Client: The target is an HTH-like domain-containing protein from Bacillales.

Target sequence: MQAISKTRKFEVIFEMLEKGYTVTLLCTIAGITRSGYYKWIKRHLVPSEKQLEDTKIKKKILECHKKLRGIYGYRRVQVWLKVTYNLHLNHKRIQRLMNELGIKAVIRKKRPYYGKKRHM

Starting minibinder sequence: SKKQEKYAKEFLKKLDKEMKKFIKKVKAGKDEMKEYKKLKKKYLKLVKDFEKKYGKDLDDDFYENYFSEEGFSNKLTYLLKRHFAEEEAANQ

Structure prediction before any mutation:
Amino acid sequence: MQAISKTRKFEVIFEMLEKGYTVTLLCTIAGITRSGYYKWIKRHLVPSEKQLEDTKIKKKILECHKKLRGIYGYRRVQVWLKVTYNLHLNHKRIQRLMNELGIKAVIRKKRPYYGKKRHM
Amino acid sequence: SKKQEKYAKEFLKKLDKEMKKFIKKVKAGKDEMKEYKKLKKKYLKLVKDFEKKYGKDLDDDFYENYFSEEGFSNKLTYLLKRHFAEEEAANQ
């Protein structure tokens, strides 16, 4: 049996409140102050601005997927977002959000390199 | 060691028996904090009984994990979560 981390204790309190236990009891059992629990709630249940923005971008990626009839790579999604919504997003963010949505990225074959590109 | 694991299993079994009584009473509408104080009193008696019976054989890790205030909190939190998980499985 391993020690329970402070984060796990907060999660247990949150889960058990739905089962009819009071905050006072649960905090007492976990050895957590009520103020500590409410600070944790504020930090972990209020979405960050980035999470809210990601949610909005996901809706637009889904719109793109529907309008363009299917599976596109992140580059076409990037262009569509730029043209349609003036959103300038790097490819790693788009790839991450597409993966979270379950949309398969189309891998295009490598472009041949002509000339010197080694420092870029 | 195997001795420490045997002592730990016995201690947890007895503590879990008292935890189940506590949960049953709270679900029946009894006063939560009053029942918690009874549970802690039973725990402290269990600690005294174990120390009297096994004290010279209990190592420092056992004292830290089962007899400390943090140890008690960790074990109660674990048992509460396990009881919930068992209840959810039984309802499927």

Consultant: All structures and binding effects here are computed predictions, not experimental measurements.

Client: What do T77Y and F84L do to the starting binder?

Consultant: Predicted affinity is lower, so the start remains our template, the design to beat. In its fourth helix, Thr77 rests against target Ile4 and Val12, and Phe84 against target Met16 and Lys19. The mutant has no reliable bound model. Tyrosine may crowd its site, but neither mutation is seen alone.

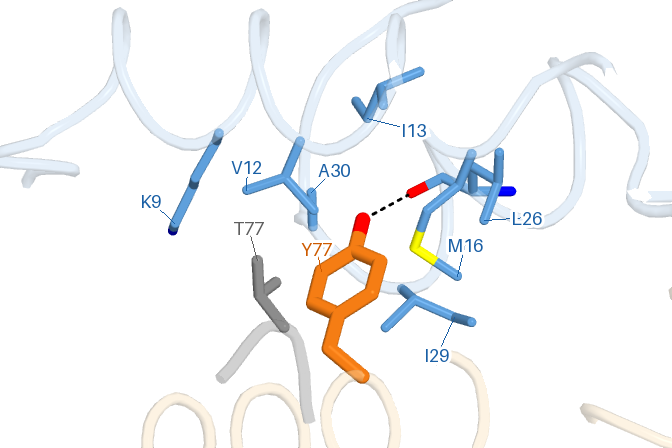
T77Y, with the old side chain gray, the new one orange and target residues, including Lys9, Val12 and Ala30, blue. Throughout, dashed lines are the polar contacts of just the one model drawn; only those that persist from model to model count as bonds in the text.

Client: What about S73K with N74M, in the same helix?

Consultant: The pair is disfavored by the calculation. Binder Ser73 and Asn74 both hydrogen-bond to target Lys9, and the serine also bonds to the target backbone at Ile29 and Ala30. The mutant's placement is uncertain, but longer side chains probably disrupt this network, and lysine would bring like charges together.

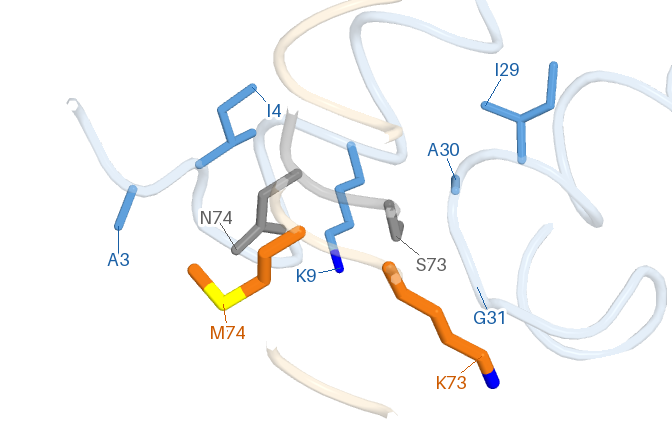
S73K and N74M beside target Lys9, Ile29 and Ala30.

Client: And Y36S with F84Y?

Consultant: That mutant underperforms badly in silico. Tyr36, in the binder's second helix, lies across target Leu25, Thr28 and Ile29, a surface serine could hardly cover. The other mutation adds a hydroxyl near target Met16 and Lys19. Without a dependable structure, lost packing is only a plausible explanation.

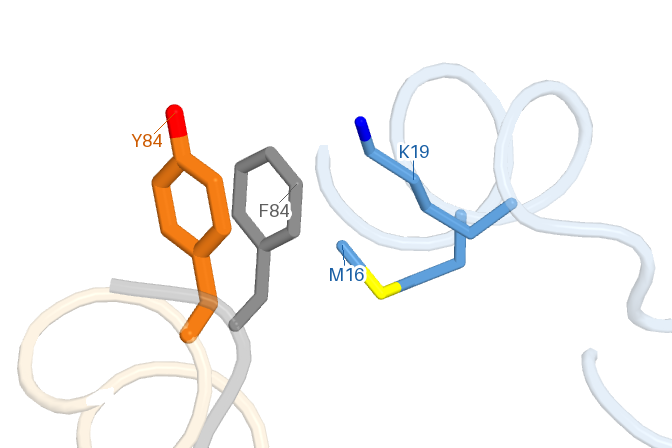
F84Y laid onto the template's pose, with target Met16 and Lys19.

Client: How do T77I and K81V fare?

Consultant: Predicted affinity is higher, and this mutant becomes the template. Binder Ile77 keeps threonine's contacts with target Ile4 and Val12 and also reaches Lys9 and Ala30. Binder Lys81 sits near the like charge of target Arg8, whereas its replacement, valine, meets target Val12. Fuller nonpolar packing and less repulsion may both contribute, even though binder Phe22 loses touch with target Ile29.

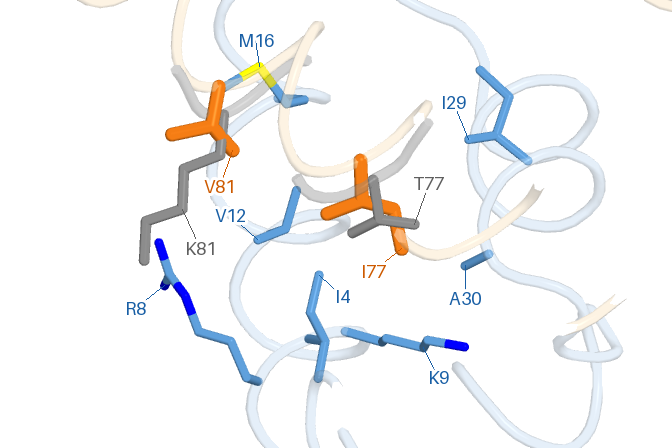
T77I and K81V with target Ile4, Arg8, Lys9, Val12 and Ala30.

Client: What happens with Y36L and S73Y?

Consultant: The predicted effect is strongly negative. No trustworthy complex emerges, so I can only reason from the template. Leucine may cover target Leu25, Thr28 and Ile29 less well than binder Tyr36, and a bulky ring seems unlikely to fit where binder Ser73 bonds to the target backbone.

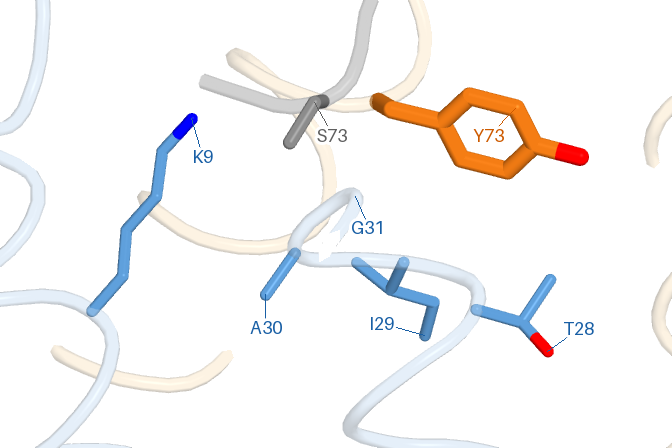
S73Y near target Lys9, Ile29 and Ala30.

Client: And M33E alone?

Consultant: Predicted affinity is much lower. Met33, in the binder's second helix, nestles against target Thr24, Leu25 and Thr28, while glutamate finds no lasting partner. Binder Val26, Glu32 and Tyr36 also lose contacts, and gains elsewhere fail to compensate. A charge apparently suits this uncharged patch poorly.

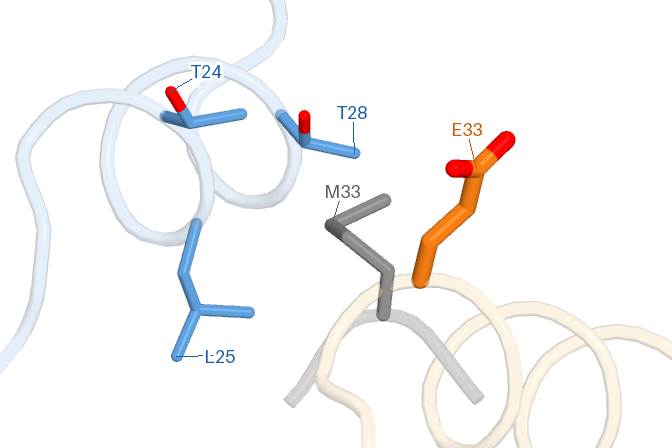
M33E with target Thr24, Leu25 and Thr28.

Client: What do Y66L and L76G give?

Consultant: They are heavily disfavored by the calculation. Tyr66, in the binder's third helix, only grazes target Met1, while binder Leu76 leans on target Ile29. The mutant cannot be placed with confidence. Glycine would remove that packing and could loosen the fourth helix, though its share of the loss is unknown.

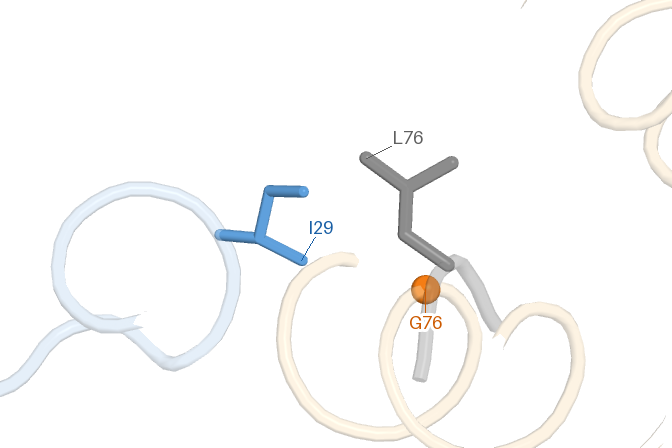
L76G beside target Ile29.

Client: How about F22W with E32M?

Consultant: This mutant underperforms in silico by a wide margin. Both new side chains keep contact with target Leu25 and add Tyr21. However, binder Glu32's hydrogen bonds to the side chain and backbone of target Thr22 disappear. Binder Val26 also leaves target Tyr21, and binder Met33 leaves target Thr28. Added nonpolar bulk seems a poor trade for those interactions.

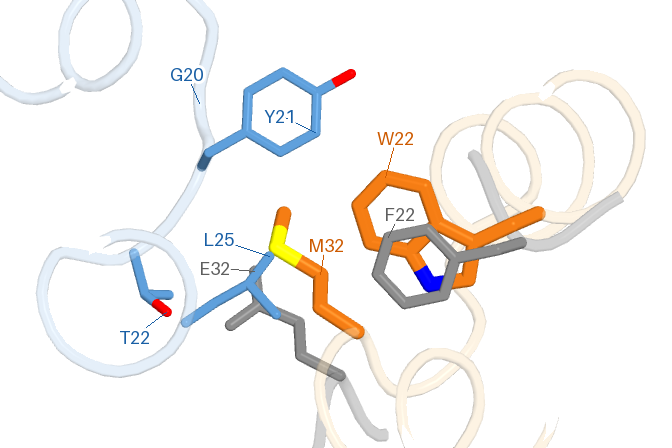
F22W and E32M with target Tyr21, Thr22 and Leu25.

Client: What does E88Q do?

Consultant: Predicted affinity is essentially unchanged, and the template stays. Binder Glu88, late in the fourth helix, only brushes target Lys19 here, and glutamine makes no persistent contact, so there is probably little to lose.

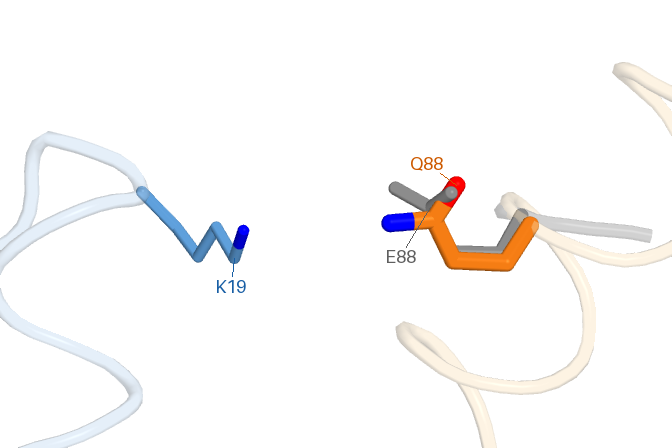
E88Q beside target Lys19.

Client: And E70G with K75R?

Consultant: The predicted effect is negative. Binder Arg75 touches target Met1 just as lysine does, but glycine removes binder Glu70's salt bridge to target Lys9. Binder Ser73 and Asn74 lose hydrogen bonding too, and binder Leu80 parts from target Met16. That suggests the glutamate helps steady the surrounding interface, although the mutations aren't separated.

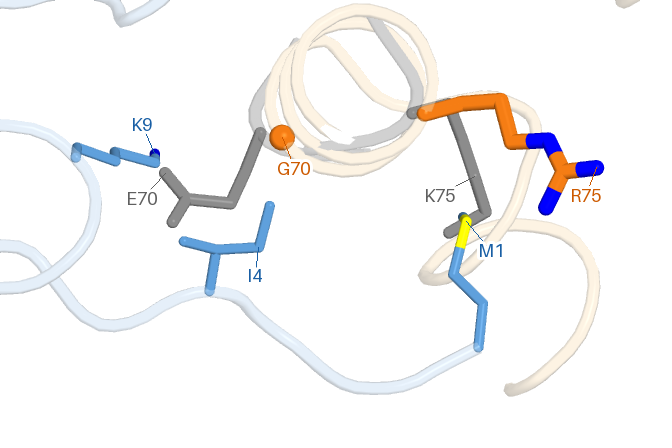
E70G and K75R with target Met1, Ile4 and Lys9.

Client: What comes of I23V and L80V?

Consultant: Predicted affinity is far lower. Ile23, in the binder's first helix, scarcely reaches target Tyr21, whereas binder Leu80 sits against target Met16 and Tyr21. Valine is shorter and less suited to helices than leucine, so it may leave a gap, but there is no reliable model to confirm that.

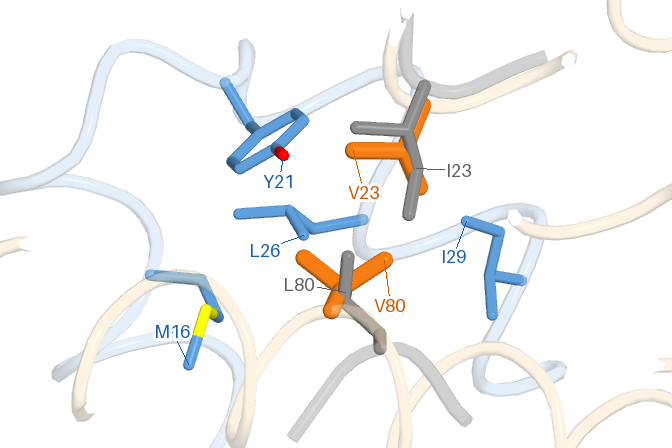
I23V and L80V laid onto the template's pose, with target Met16, Tyr21, Leu26 and Ile29.

Client: How does K75I compare?

Consultant: It outperforms the template in silico and is carried forward. Like lysine, binder Ile75 contacts target Met1. That methionine now also gains packing from binder Leu12 and a hydrogen bond to its backbone from binder Tyr66. An uncharged, nonpolar neighbor may help the start of the target chain settle against the binder.

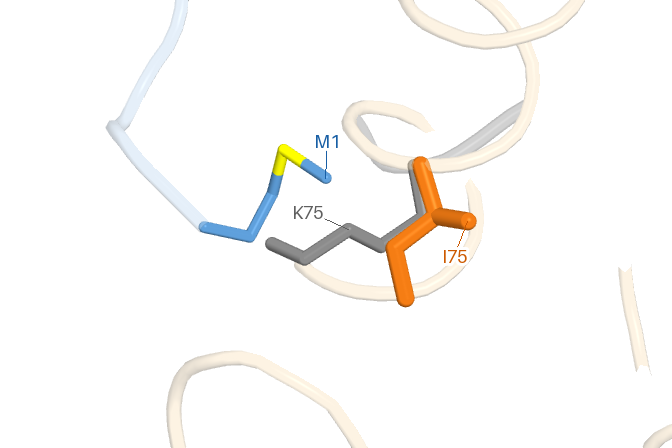
K75I beside target Met1.

Client: What about F22M?

Consultant: It is disfavored by the calculation. Phe22, in the binder's first helix, touches target Leu25, while methionine holds no stable contact. Binder Phe84 picks up target Tyr21, but the rigid ring at binder position 22 appears to be worth more.

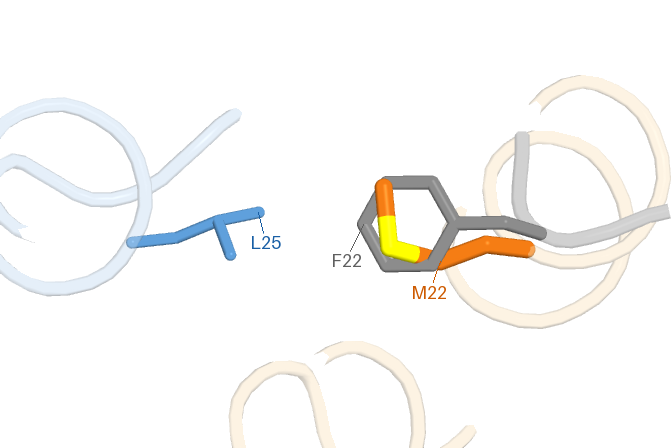
F22M beside target Leu25.

Client: And R82K with F84A?

Consultant: The predicted effect is positive, so both join the template. Neither arginine nor lysine at binder position 82 engages the target steadily. Binder Ala84 keeps phenylalanine's contact with target Met16 and gives up Lys19. The contacts don't explain the gain. Alanine's preference for helices might help, but neither mutation can take sole credit.

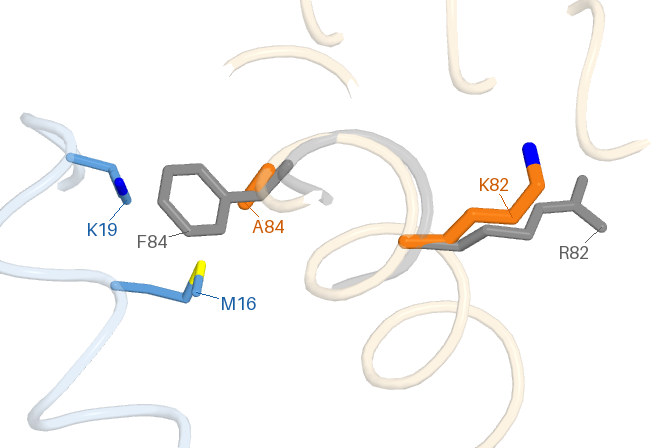
R82K and F84A with target Met16 and Lys19.

Client: What is the result for S73P?

Consultant: Predicted affinity is lower. Proline rests against target Ala30 and Gly31 but lacks serine's hydrogen bonds to target Lys9 and the nearby backbone. Other contacts are both gained and lost. Every mutant replacing this serine falls behind, which suggests its small hydroxyl side chain matters.

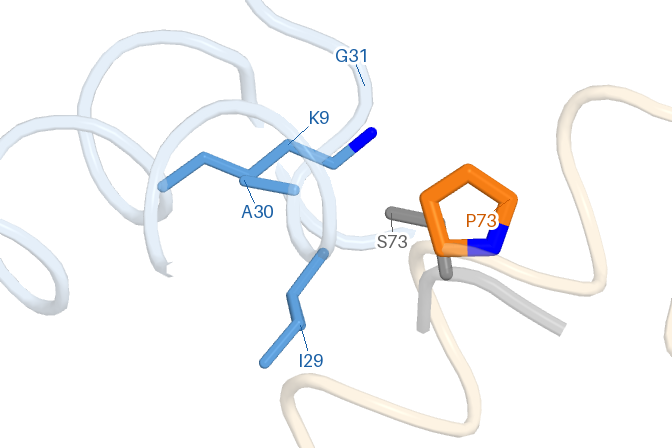
S73P with target Lys9, Ile29, Ala30 and Gly31.

Client: How does Y36R do?

Consultant: It underperforms in silico. Binder Arg36 still lies along target Leu25 and Thr28 but misses Ile29. Tyrosine's broad ring probably covers this largely nonpolar surface better than a flexible, charged chain, consistent with the serine and leucine mutants.

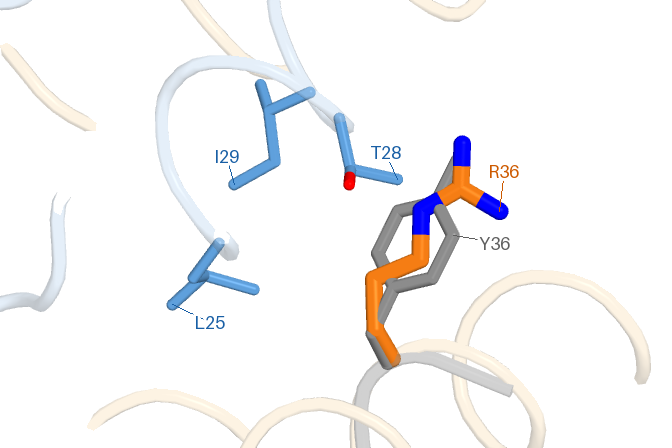
Y36R with target Leu25, Thr28 and Ile29.

Client: And L80M with E88D?

Consultant: The predicted effect is about neutral, so neither is kept. Binder Met80 retains target Met16 and Tyr21 and adds Leu26. Binder Asp88 forms the same salt bridge to target Lys19 that glutamate makes in this template. Both seem to preserve the existing chemistry.

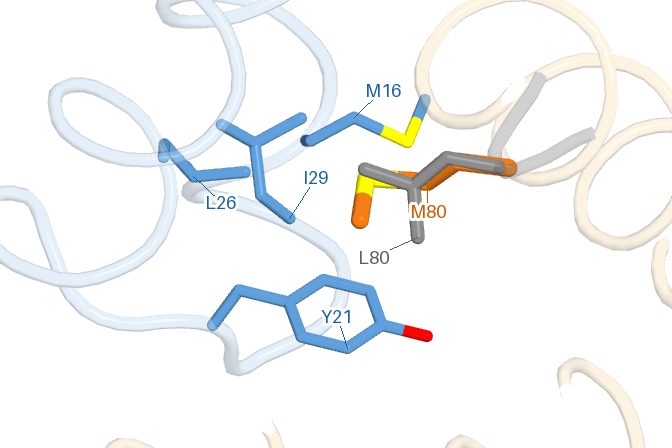
L80M with target Met16, Tyr21 and Leu26.

Client: Which design ranks highest overall?

Consultant: The one carrying K75I, T77I, K81V, R82K and F84A. Its predicted affinity is much higher than the start's, and its interface is modelled with confidence.

Final sequence: SKKQEKYAKEFLKKLDKEMKKFIKKVKAGKDEMKEYKKLKKKYLKLVKDFEKKYGKDLDDDFYENYFSEEGFSNILIYLLVKHAAEEEAANQ

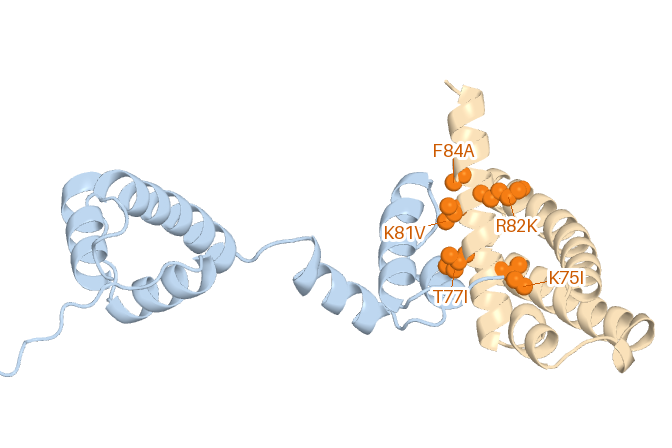
The final complex, with the target pale blue, the binder pale orange and side chains that differ from the start as orange spheres.

Client: So what does this target want from a binder?

Consultant: The predictions favor a nonpolar face on the binder's fourth helix: Ile75 on target Met1, Leu76 on target Ile29, Ile77 and Val81 around target Val12, and leucine or methionine at 80 against target Met16 and Tyr21. Alanine suffices at binder position 84. From the binder's first two helices, they favor aromatic Phe22 and Tyr36, with Met33, around target Leu25.

They also favor keeping the polar anchors: binder Glu32 on target Thr22, and binder Glu70, Ser73 and Asn74 around target Lys9. Binder position 88 is more tolerant. On the binder, they argue against glutamate at 33, arginine at 36, methionine at 22 and replacing Ser73. With less certainty, since the evidence comes from paired mutations, they discourage shortening Leu76 or Leu80, putting tyrosine at 77, and placing a positive charge beside target Arg8.